Substitutions in an antibody Fv against a Coprobacillaceae C_GCAxxG_C_C family protein

Target, a C_GCAxxG_C_C family protein from Coprobacillaceae: MNIEERVRVAYETHHEGYNCAQAVFAAYLDLLDISKEDAMKTAYGFGGGLGMTREICGTLTGGAMVLGQKFGKEAADVKQKQFVNKKVASLCKEFEESHGSVICGELLGLRETDKKVNRQTCDELIEEVVRLLEKYMVKEEIS

Starting antibody Fv: VH: QVQLVQSGAEVKKPGASVKVSCKAFGYTSDSRYAHWVRQAPGQGLEWVGWISLSVGYPNYAQKFQGRVTMTRDTSISTAYMELSRLRSDDTAVYYCARLIRDDGGQWIWGQGTMVTVSS VL: DIQMTQSPSSVSASVGDRVTIACRASESIGFPLNWYQQRPGKAPQLLIYAASKLASGVPSRFSGSGSGTDFTLTINSLQPEDFATYYCQQGLEDPWTFGGGTKLEIK

Predicted starting complex, target first:
């Protein structure tokens, strides 16, 4: 699936009523060994910036779920945990450099902040993270 | 500077279709969407929908579902809105709008396209 | 859908007056509230975005305030060119919704 097809899947998912985290997760299911049902359930509580608290952006938590499903292990493996968390941290850093925040309430304009935040819609943030994830879906550590 | 130029006025009969264009000129905006808004004579503003300029995915207001089709041609920086099965109450000025991200999220509007539906 | 209620529907004022226009959202929207000016036969022009930020080229006599559900556009020292219709618009979510408009007329 090319990146434009993934973005379309994410838009379709979101406009069917799924949250931002679910939309990002859905866009990458073809590369993951998880059913759509289980993925949608797993991401269910991450909408509205984590359970509607307007904290961490759901697109980033959805991205973390994608990377965890792709590269995570069942076993507690310190080396693999660090590898996956480094990818997630790099994703979040790149996102923050582009938008000025990782916080849902700040990005949507629901919360005051002295940060320089580029105001975004949920659909814009979904597309951005779907596009950003592509480079992190490889085994290389460097972003 | 960014400018949005729309196609000219149209007169249509009930049951026909109309396709309005919106071409962007000037330096490139980072906006990913073109929005369409209409205004019936003497009335307020009503959102029709948006189209993603990057992938061509549309989102329509429920009222227009099944009658509106939005498309774009990135090679000529142009968005389109087509409204079918026209009725007299579709008579309105149709505007396109795009975001200029350079100015912290400011919206630029086209000049409008008058569509008149009469028998 | 988020309903936007604008009042008054019209106001008569003189040059130099201070005019205040109110806009209320049916649910909290935070700060993504825009104000537009529309002169007869012209497209809407953005005045205020994010509730209180002036758009480029807009005179400082225009100001916006509010957050959440209650918003205000204020014109200090009204000028002849300010006679127009004013609309608020929420940009938080789809569909965009607009207030019904306030027509500002010369007394």
């Amino acid at each position: 699936m090319n990146i434009e097809e993934r973005v379309r899947v994410a838009y379709e998912t979101h406009h069917e009523g799924y949250n931002c985290a679910q939309a990002v997760f859905a866009a990458y299911l073809d590369l993951l060994d998880i059913s759509k049902e289980d993925a949608m359930k797993t991401a269910y509580g991450f909408g509205g910036g984590l359970g509607m608290t307007r904290e961490i952006c759901g697109t980033l938590t959805g991205g973390a779920m994608v990377l965890g499903q792709k590269f995570g292990k069942e076993a507690a493996d310190v080396k693999q945990k660090q590898f996956v968390n480094k990818k997630v941290a790099s994703l979040c850093k790149e996102f923050e450099e582009s938008h000025g925040s990782v916080i849902c309430g700040e990005l949507l304009g629901l919360r005051e902040t002295d940060k320089k935040v580029n105001r975004q819609t949920c659909d814009e943030l979904i597309e951005e993270v779907v596009r950003l994830l592509e480079k992190y879906m490889v085994k290389e550590e460097i972003s | 500077q960014v400018q949005l130029v729309q196609s000219g006025a149209e007169v249509k009969k009930p049951g026909a279709s109309v396709k309005v264009s919106c071409k962007a000129f000037g330096y490139t905006s980072d906006s990913r969407y073109a929005h369409w808004v209409r205004q019936a004579p003497g009335q307020g503003l009503e959102w029709v929908g948006w189209i993603s300029l990057s992938v061509g995915y549309p989102n329509y207001a429920q009222k227009f579902q099944g009658r509106v089709t939005m498309t774009r041609d990135t090679s000529i920086s142009t968005a389109y809105m087509e409204l079918s099965r026209l009725r007299s109450d579709d008579t309105a000025v149709y505007y396109c709008a795009r975001l200029i991200r350079d100015d912290g999220g400011q919206w630029i509007w086209g000049q409008g396209t008058m569509v008149t539906v009469s028998s | 859908d988020i309903q936007m209620t604008q009042s008054p529907s019209s106001v008569s004022a003189s040059v130099g007056d201070r005019v205040t226009i109110a806009c209320r959202a049916s649910e909290s929207i935070g700060f993504p509230l825009n104000w537009y000016q529309q002169r007869p036969g012209k497209a809407p022009q953005l005045l205020i975005y994010a509730a209180s930020k002036l758009a480029s080229g807009v005179p400082s006599r225009f100001s916006g305030s509010g957050s959440g559900t209650d918003f205000t556009l204020t014109i200090n020292s009204l000028q002849p060119e300010d006679f127009a219709t004013y609309y608020c618009q929420q940009g938080l979510e789809d569909p965009w919704t607009f207030g019904g408009g306030t027509k500002l007329e010369i007394k």

The heavy chain faces target helices carrying Y11, H15 and the acidic D123, E124, E127 and E128. The light chain meets the target's G109 to E112 stretch and its loop residue R119. Numbering is sequential along each chain, and residues without a chain label belong to the target.

All structures and outcomes here are inferred from computational prediction, not measured. Each variant is built on and compared with the template, the best design so far.

What does heavy-chain S54K do to complex formation? The serine, in CDR-H2, hydrogen bonds to E127.

Result: Complex formation is predicted to be strongly disfavoured, and no reliable binding arrangement emerges. Although lysine complements glutamate in charge, it may be too long here or be repelled by nearby R131.

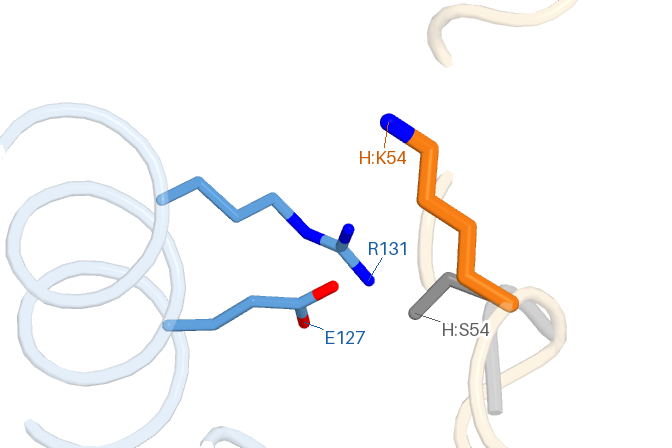
Heavy-chain S54K, with the old side chain in gray, the new one in orange, and target E127 and R131 in blue. Only one of the repeated predictions is pictured each time, with dashes for its possible hydrogen bonds; a bond that most other predictions lack is treated as absent in the text.

Would light-chain G30N be expected to compromise the hold on the target? This CDR-L1 glycine only grazes G109 and L110.

Result: Yes, the hold is predicted to loosen. Asparagine brushes L110 alone, a small change in contacts that does not explain the loss.

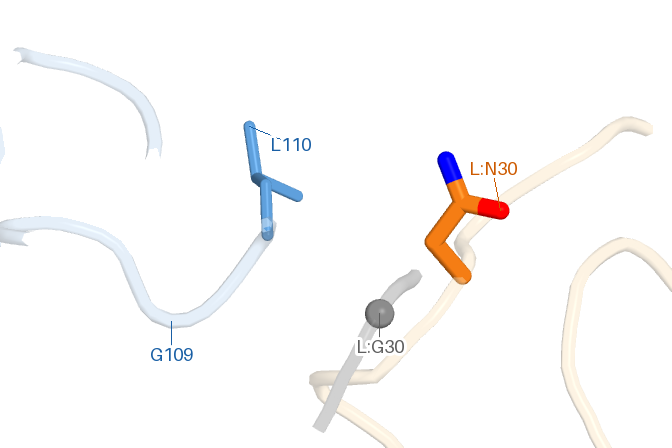
Light-chain G30N beside target G109 and L110.

Is a variant with heavy-chain Y33L and R101Y predicted to bind less well than the template? The CDR-H1 tyrosine lies against Y11 and E124, hydrogen bonding to the former and to the latter's backbone. The CDR-H3 arginine forms a salt bridge with E124.

Result: Yes, predicted binding is far weaker, and the Fv cannot be placed with confidence. Losing the hydrogen bonds, the salt bridge or both could be responsible.

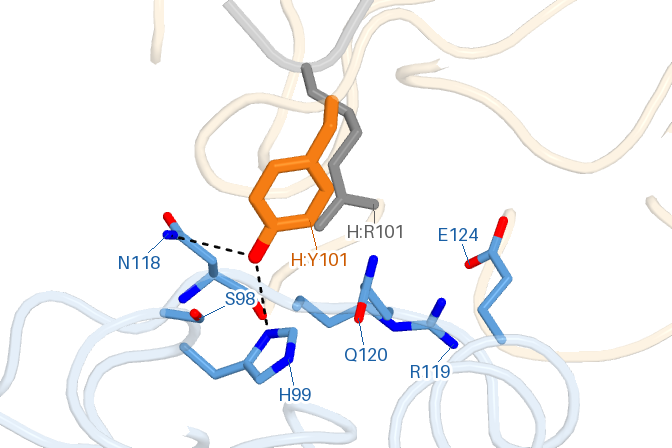
Heavy-chain R101Y with target N118, R119, Q120 and E124.

Does a variant with heavy-chain Y33D and Y57F retain, exceed or fall short of the template's predicted binding? The first tyrosine contacts Y11 and E124, while the second, in CDR-H2, rests on Y11, E12 and H15.

Result: It is predicted to fall far short, with no dependable complex. Aspartate beside acidic E124 seems more disruptive than phenylalanine's missing hydroxyl, but neither substitution is tested alone.

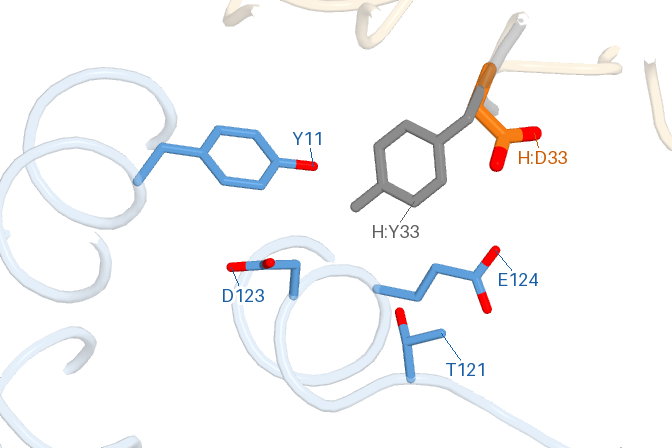
Heavy-chain Y33D laid onto the template's pose, near target Y11, D123 and E124.

How does light-chain G91D affect complex formation? This CDR-L3 glycine hydrogen bonds to R119 through its backbone.

Result: Complex formation is predicted to be favoured, and the variant becomes the template. Aspartate keeps the backbone bond and adds a salt bridge to R119, which probably accounts for the gain. Elsewhere, heavy-chain R32 stops resting on E127.

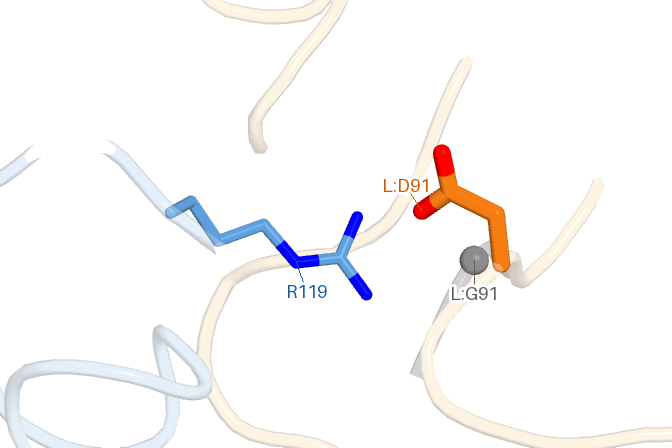
Light-chain G91D with target R119.

Would heavy-chain S54N with light-chain L92M compromise the modelled hold? The serine bonds to E127, and the CDR-L3 leucine sits against L110.

Result: Yes, a much weaker hold is predicted, and the model settles on no trustworthy placement. Both substitutions preserve general chemical character, suggesting that at least one site is sensitive to size or shape.

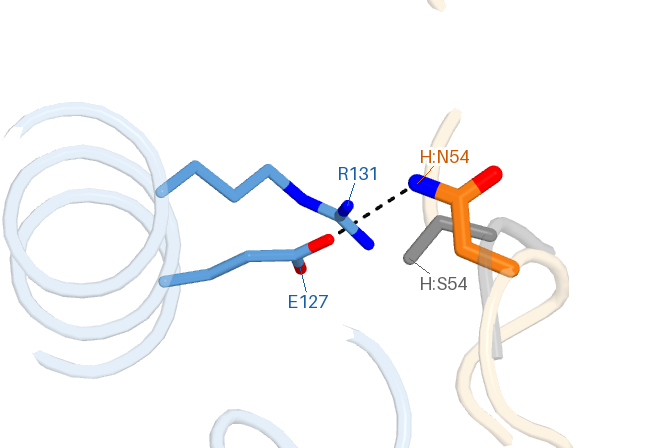
Heavy-chain S54N near target E127 and R131.

Would a variant with heavy-chain R32S and W50H be predicted to bind less well? In this template, the CDR-H1 arginine pairs with E124, and the CDR-H2 tryptophan covers Y11, H15 and D123.

Result: Yes, it is expected to bind far less well, and its position on the target is uncertain. A salt bridge and a broad aromatic surface are removed together, and either may matter.

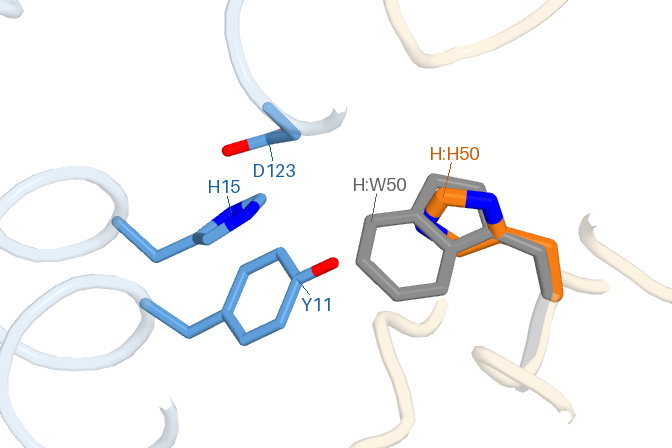
Heavy-chain W50H laid onto the template's pose, with target Y11, H15 and D123.

Does the light-chain L92P variant retain, exceed or fall short of the template's computed binding? The leucine's partner is L110.

Result: Predicted binding falls far short, with no credible docking. Proline probably gives up the hydrophobic contact between the two leucines and may also distort the loop.

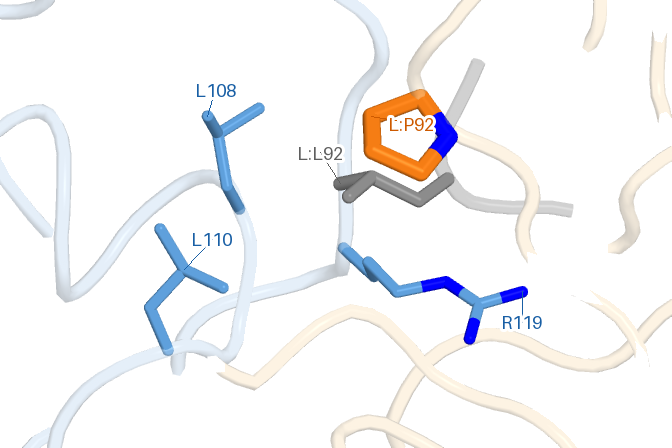
Light-chain L92P with target L108, L110 and R119.

What happens to complex formation with light-chain L92D, which replaces the same leucine against L110?

Result: It is predicted to be strongly disfavoured, leaving no reliable contacts to inspect. Aspartate is branched like leucine but smaller and charged, so this site probably needs a nonpolar surface.

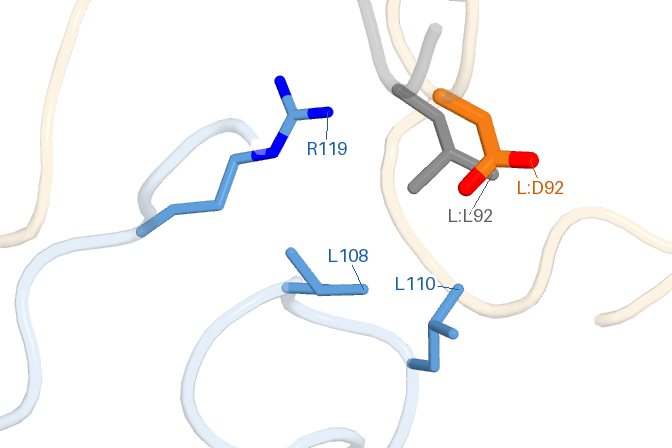
Light-chain L92D with target L108, L110 and R119.

Would heavy-chain R32K with light-chain P32V be expected to compromise the hold? The arginine forms a salt bridge with E124, and the CDR-L1 proline touches G109 and R119.

Result: No, the hold is predicted to tighten, and both substitutions enter the template. Lysine pairs with E128, valine keeps the proline's contacts, and heavy-chain R101 gains a hydrogen bond to the R119 backbone. A better placed charge or a less constrained loop could help, but their contributions cannot be separated.

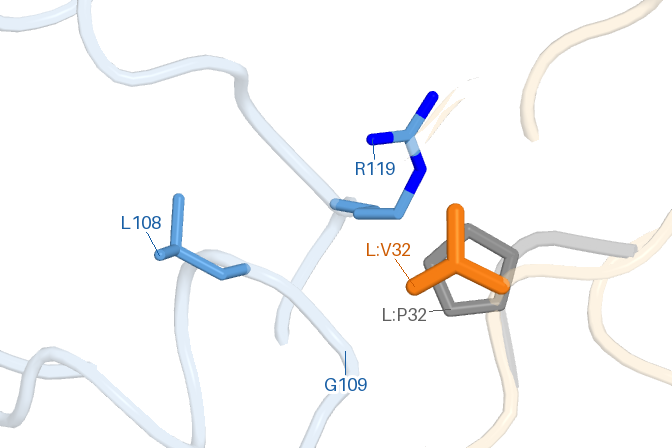
Light-chain P32V with target L108, G109 and R119.

Is the heavy-chain Y57N variant expected to bind less well than the template? The tyrosine spans Y11, E12 and H15.

Result: Yes, modelled binding is far poorer, without a well-defined complex. Asparagine is probably too small and polar to replace a ring lying across this helix.

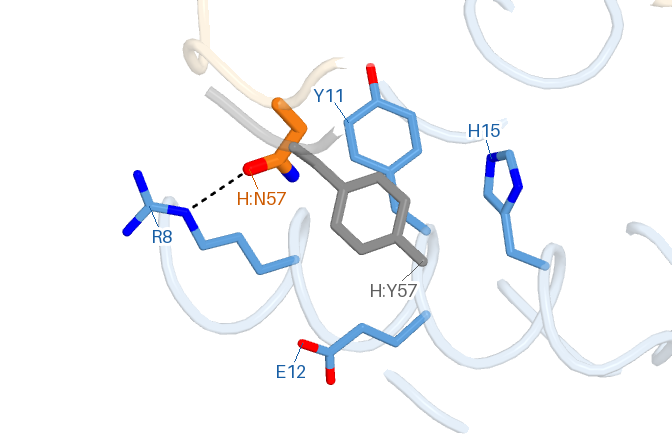
Heavy-chain Y57N with target R8, Y11, E12 and H15.

Does a variant with heavy-chain Y33H and L99R retain, exceed or fall short of the template's modelled binding? The tyrosine contacts Y11 and E124, whereas the CDR-H3 leucine has no consistent target partner.

Result: It is predicted to exceed it, and both substitutions are carried forward. Histidine keeps the Y11 hydrogen bond and E124 packing. The new arginine, though close to positive R119, lies against E124 and takes over the salt bridge from heavy-chain R101, which also loses its R119 bond. Heavy-chain K32 gains packing against E127 and E128, heavy-chain S54 bonds to R131, and heavy-chain V55 loses its packing against R8. The smaller ring may give arginine room to reach the acidic helix, though neither substitution can be credited alone.

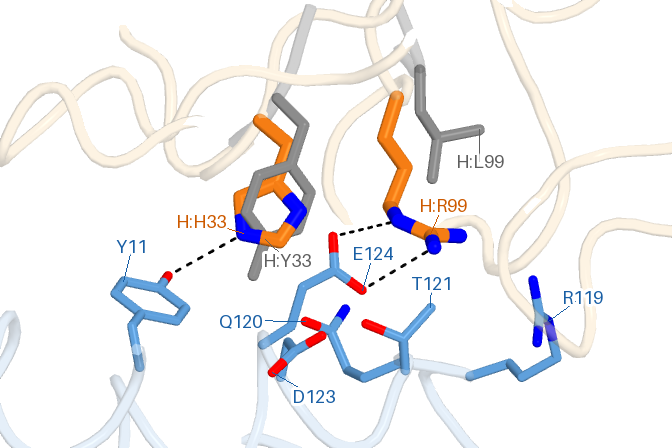
Heavy-chain Y33H and L99R with target Y11, R119, D123 and E124.

How do heavy-chain H33Y and G105Y affect complex formation? The histidine contacts Y11 and E124, and the CDR-H3 glycine just reaches R119.

Result: Complex formation is predicted to be disfavoured, so the template stands. The restored tyrosine packs against Y11 and bonds to the D123 and E124 backbones, while the other lies on R119 and Q120. However, heavy-chain K32 loses E127 and heavy-chain S54 loses R131, hinting that added bulk shifts the fit elsewhere.

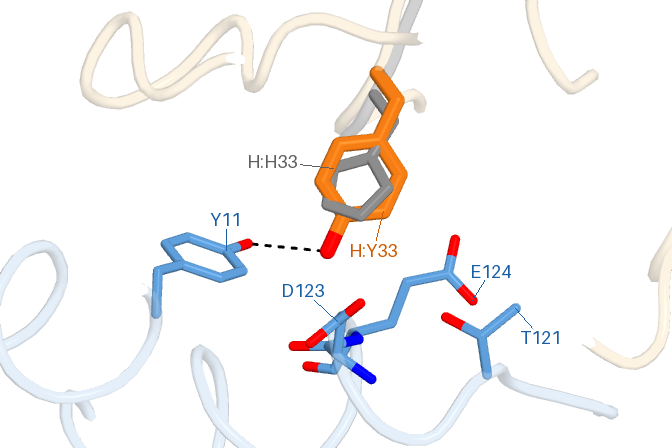
Heavy-chain H33Y with target Y11, T121, D123 and E124.

Would heavy-chain V55D and R99E compromise the modelled hold? The CDR-H2 valine nestles against E4, V7 and Y11, with a backbone hydrogen bond to R8. The arginine pairs with E124.

Result: Yes, the predicted hold weakens greatly, and no convincing arrangement is found. Each substitution puts negative charge near a target glutamate, so repulsion plausibly adds to the loss of the original contacts.

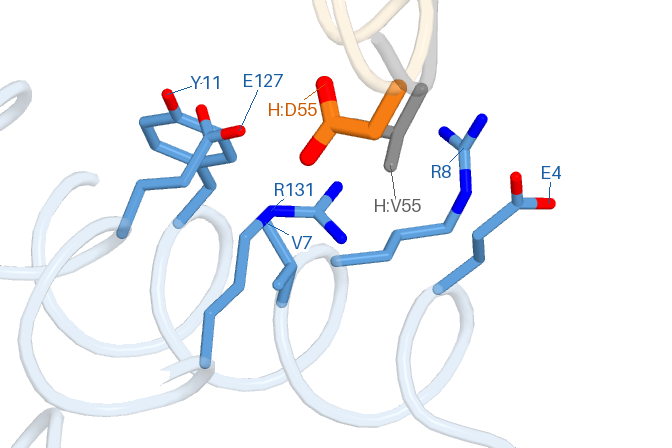
Heavy-chain V55D laid onto the template's pose, near target E4, V7, R8 and Y11.

Is a variant with light-chain G30L and L92G predicted to bind less well? The glycine skims G109 and L110, and the leucine rests against L110.

Result: Yes, computed binding is far weaker. The new leucine reaches L110, but the new glycine only brushes R119, and light-chain F31 loses its backbone bond to G109 and its contact with R111. Heavy-chain H33 and R99 gain contacts with D123 and R119, respectively. Reaching L110 from another loop apparently does not replace the original leucine, although either substitution could do harm.

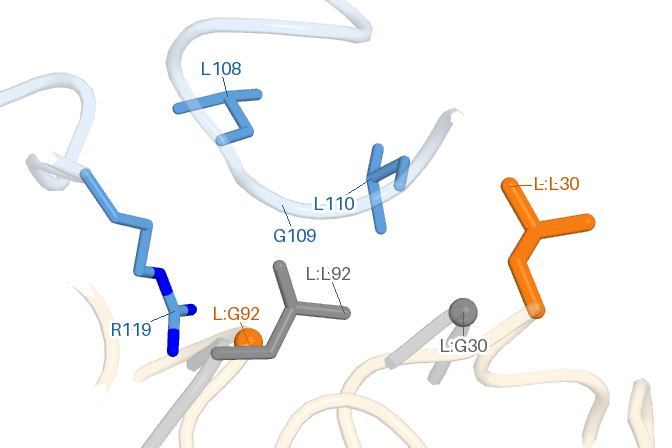
Light-chain L92G and G30L with target L108, G109, L110 and R119.

The best design overall carries heavy-chain R32K, Y33H and L99R with light-chain P32V and G91D. It has a confidently modelled interface and is predicted to bind far better than the starting Fv.

Final sequence: VH: QVQLVQSGAEVKKPGASVKVSCKAFGYTSDSKHAHWVRQAPGQGLEWVGWISLSVGYPNYAQKFQGRVTMTRDTSISTAYMELSRLRSDDTAVYYCARRIRDDGGQWIWGQGTMVTVSS VL: DIQMTQSPSSVSASVGDRVTIACRASESIGFVLNWYQQRPGKAPQLLIYAASKLASGVPSRFSGSGSGTDFTLTINSLQPEDFATYYCQQDLEDPWTFGGGTKLEIK

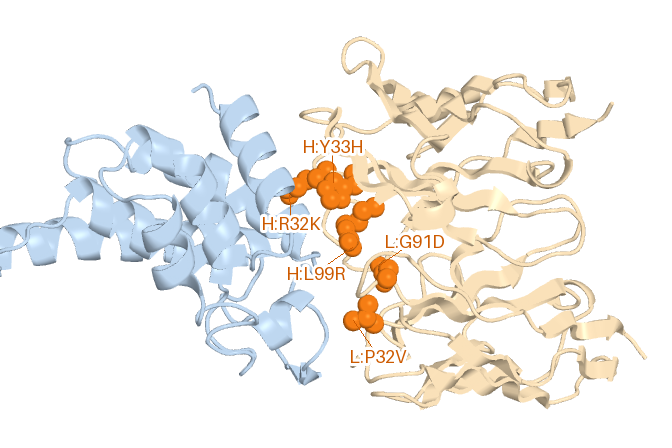
The final complex, with the target pale blue, the binder pale orange and side chains that differ from the start as orange spheres.

The predictions favour matching the target's charges locally: an acid at light-chain 91 for R119, and positive side chains at heavy-chain 32 and 99 for E128 and E124. Only the first is supported by a substitution tested alone. Around Y11, they favour aromatic heavy-chain Y57 and, on evidence from paired substitutions, bulky heavy-chain W50, nonpolar heavy-chain V55 and a hydrogen-bonding ring at heavy-chain 33. They also favour small, polar heavy-chain S54 beside E127, hydrophobic light-chain L92 against L110, and glycine at light-chain 30, next to the backbone bond between light-chain F31 and target G109.

The changes to avoid, by these predictions, are acids facing the acidic helices, larger side chains at heavy-chain 54, loss of the ring at heavy-chain 57, and replacement of the leucine at light-chain 92.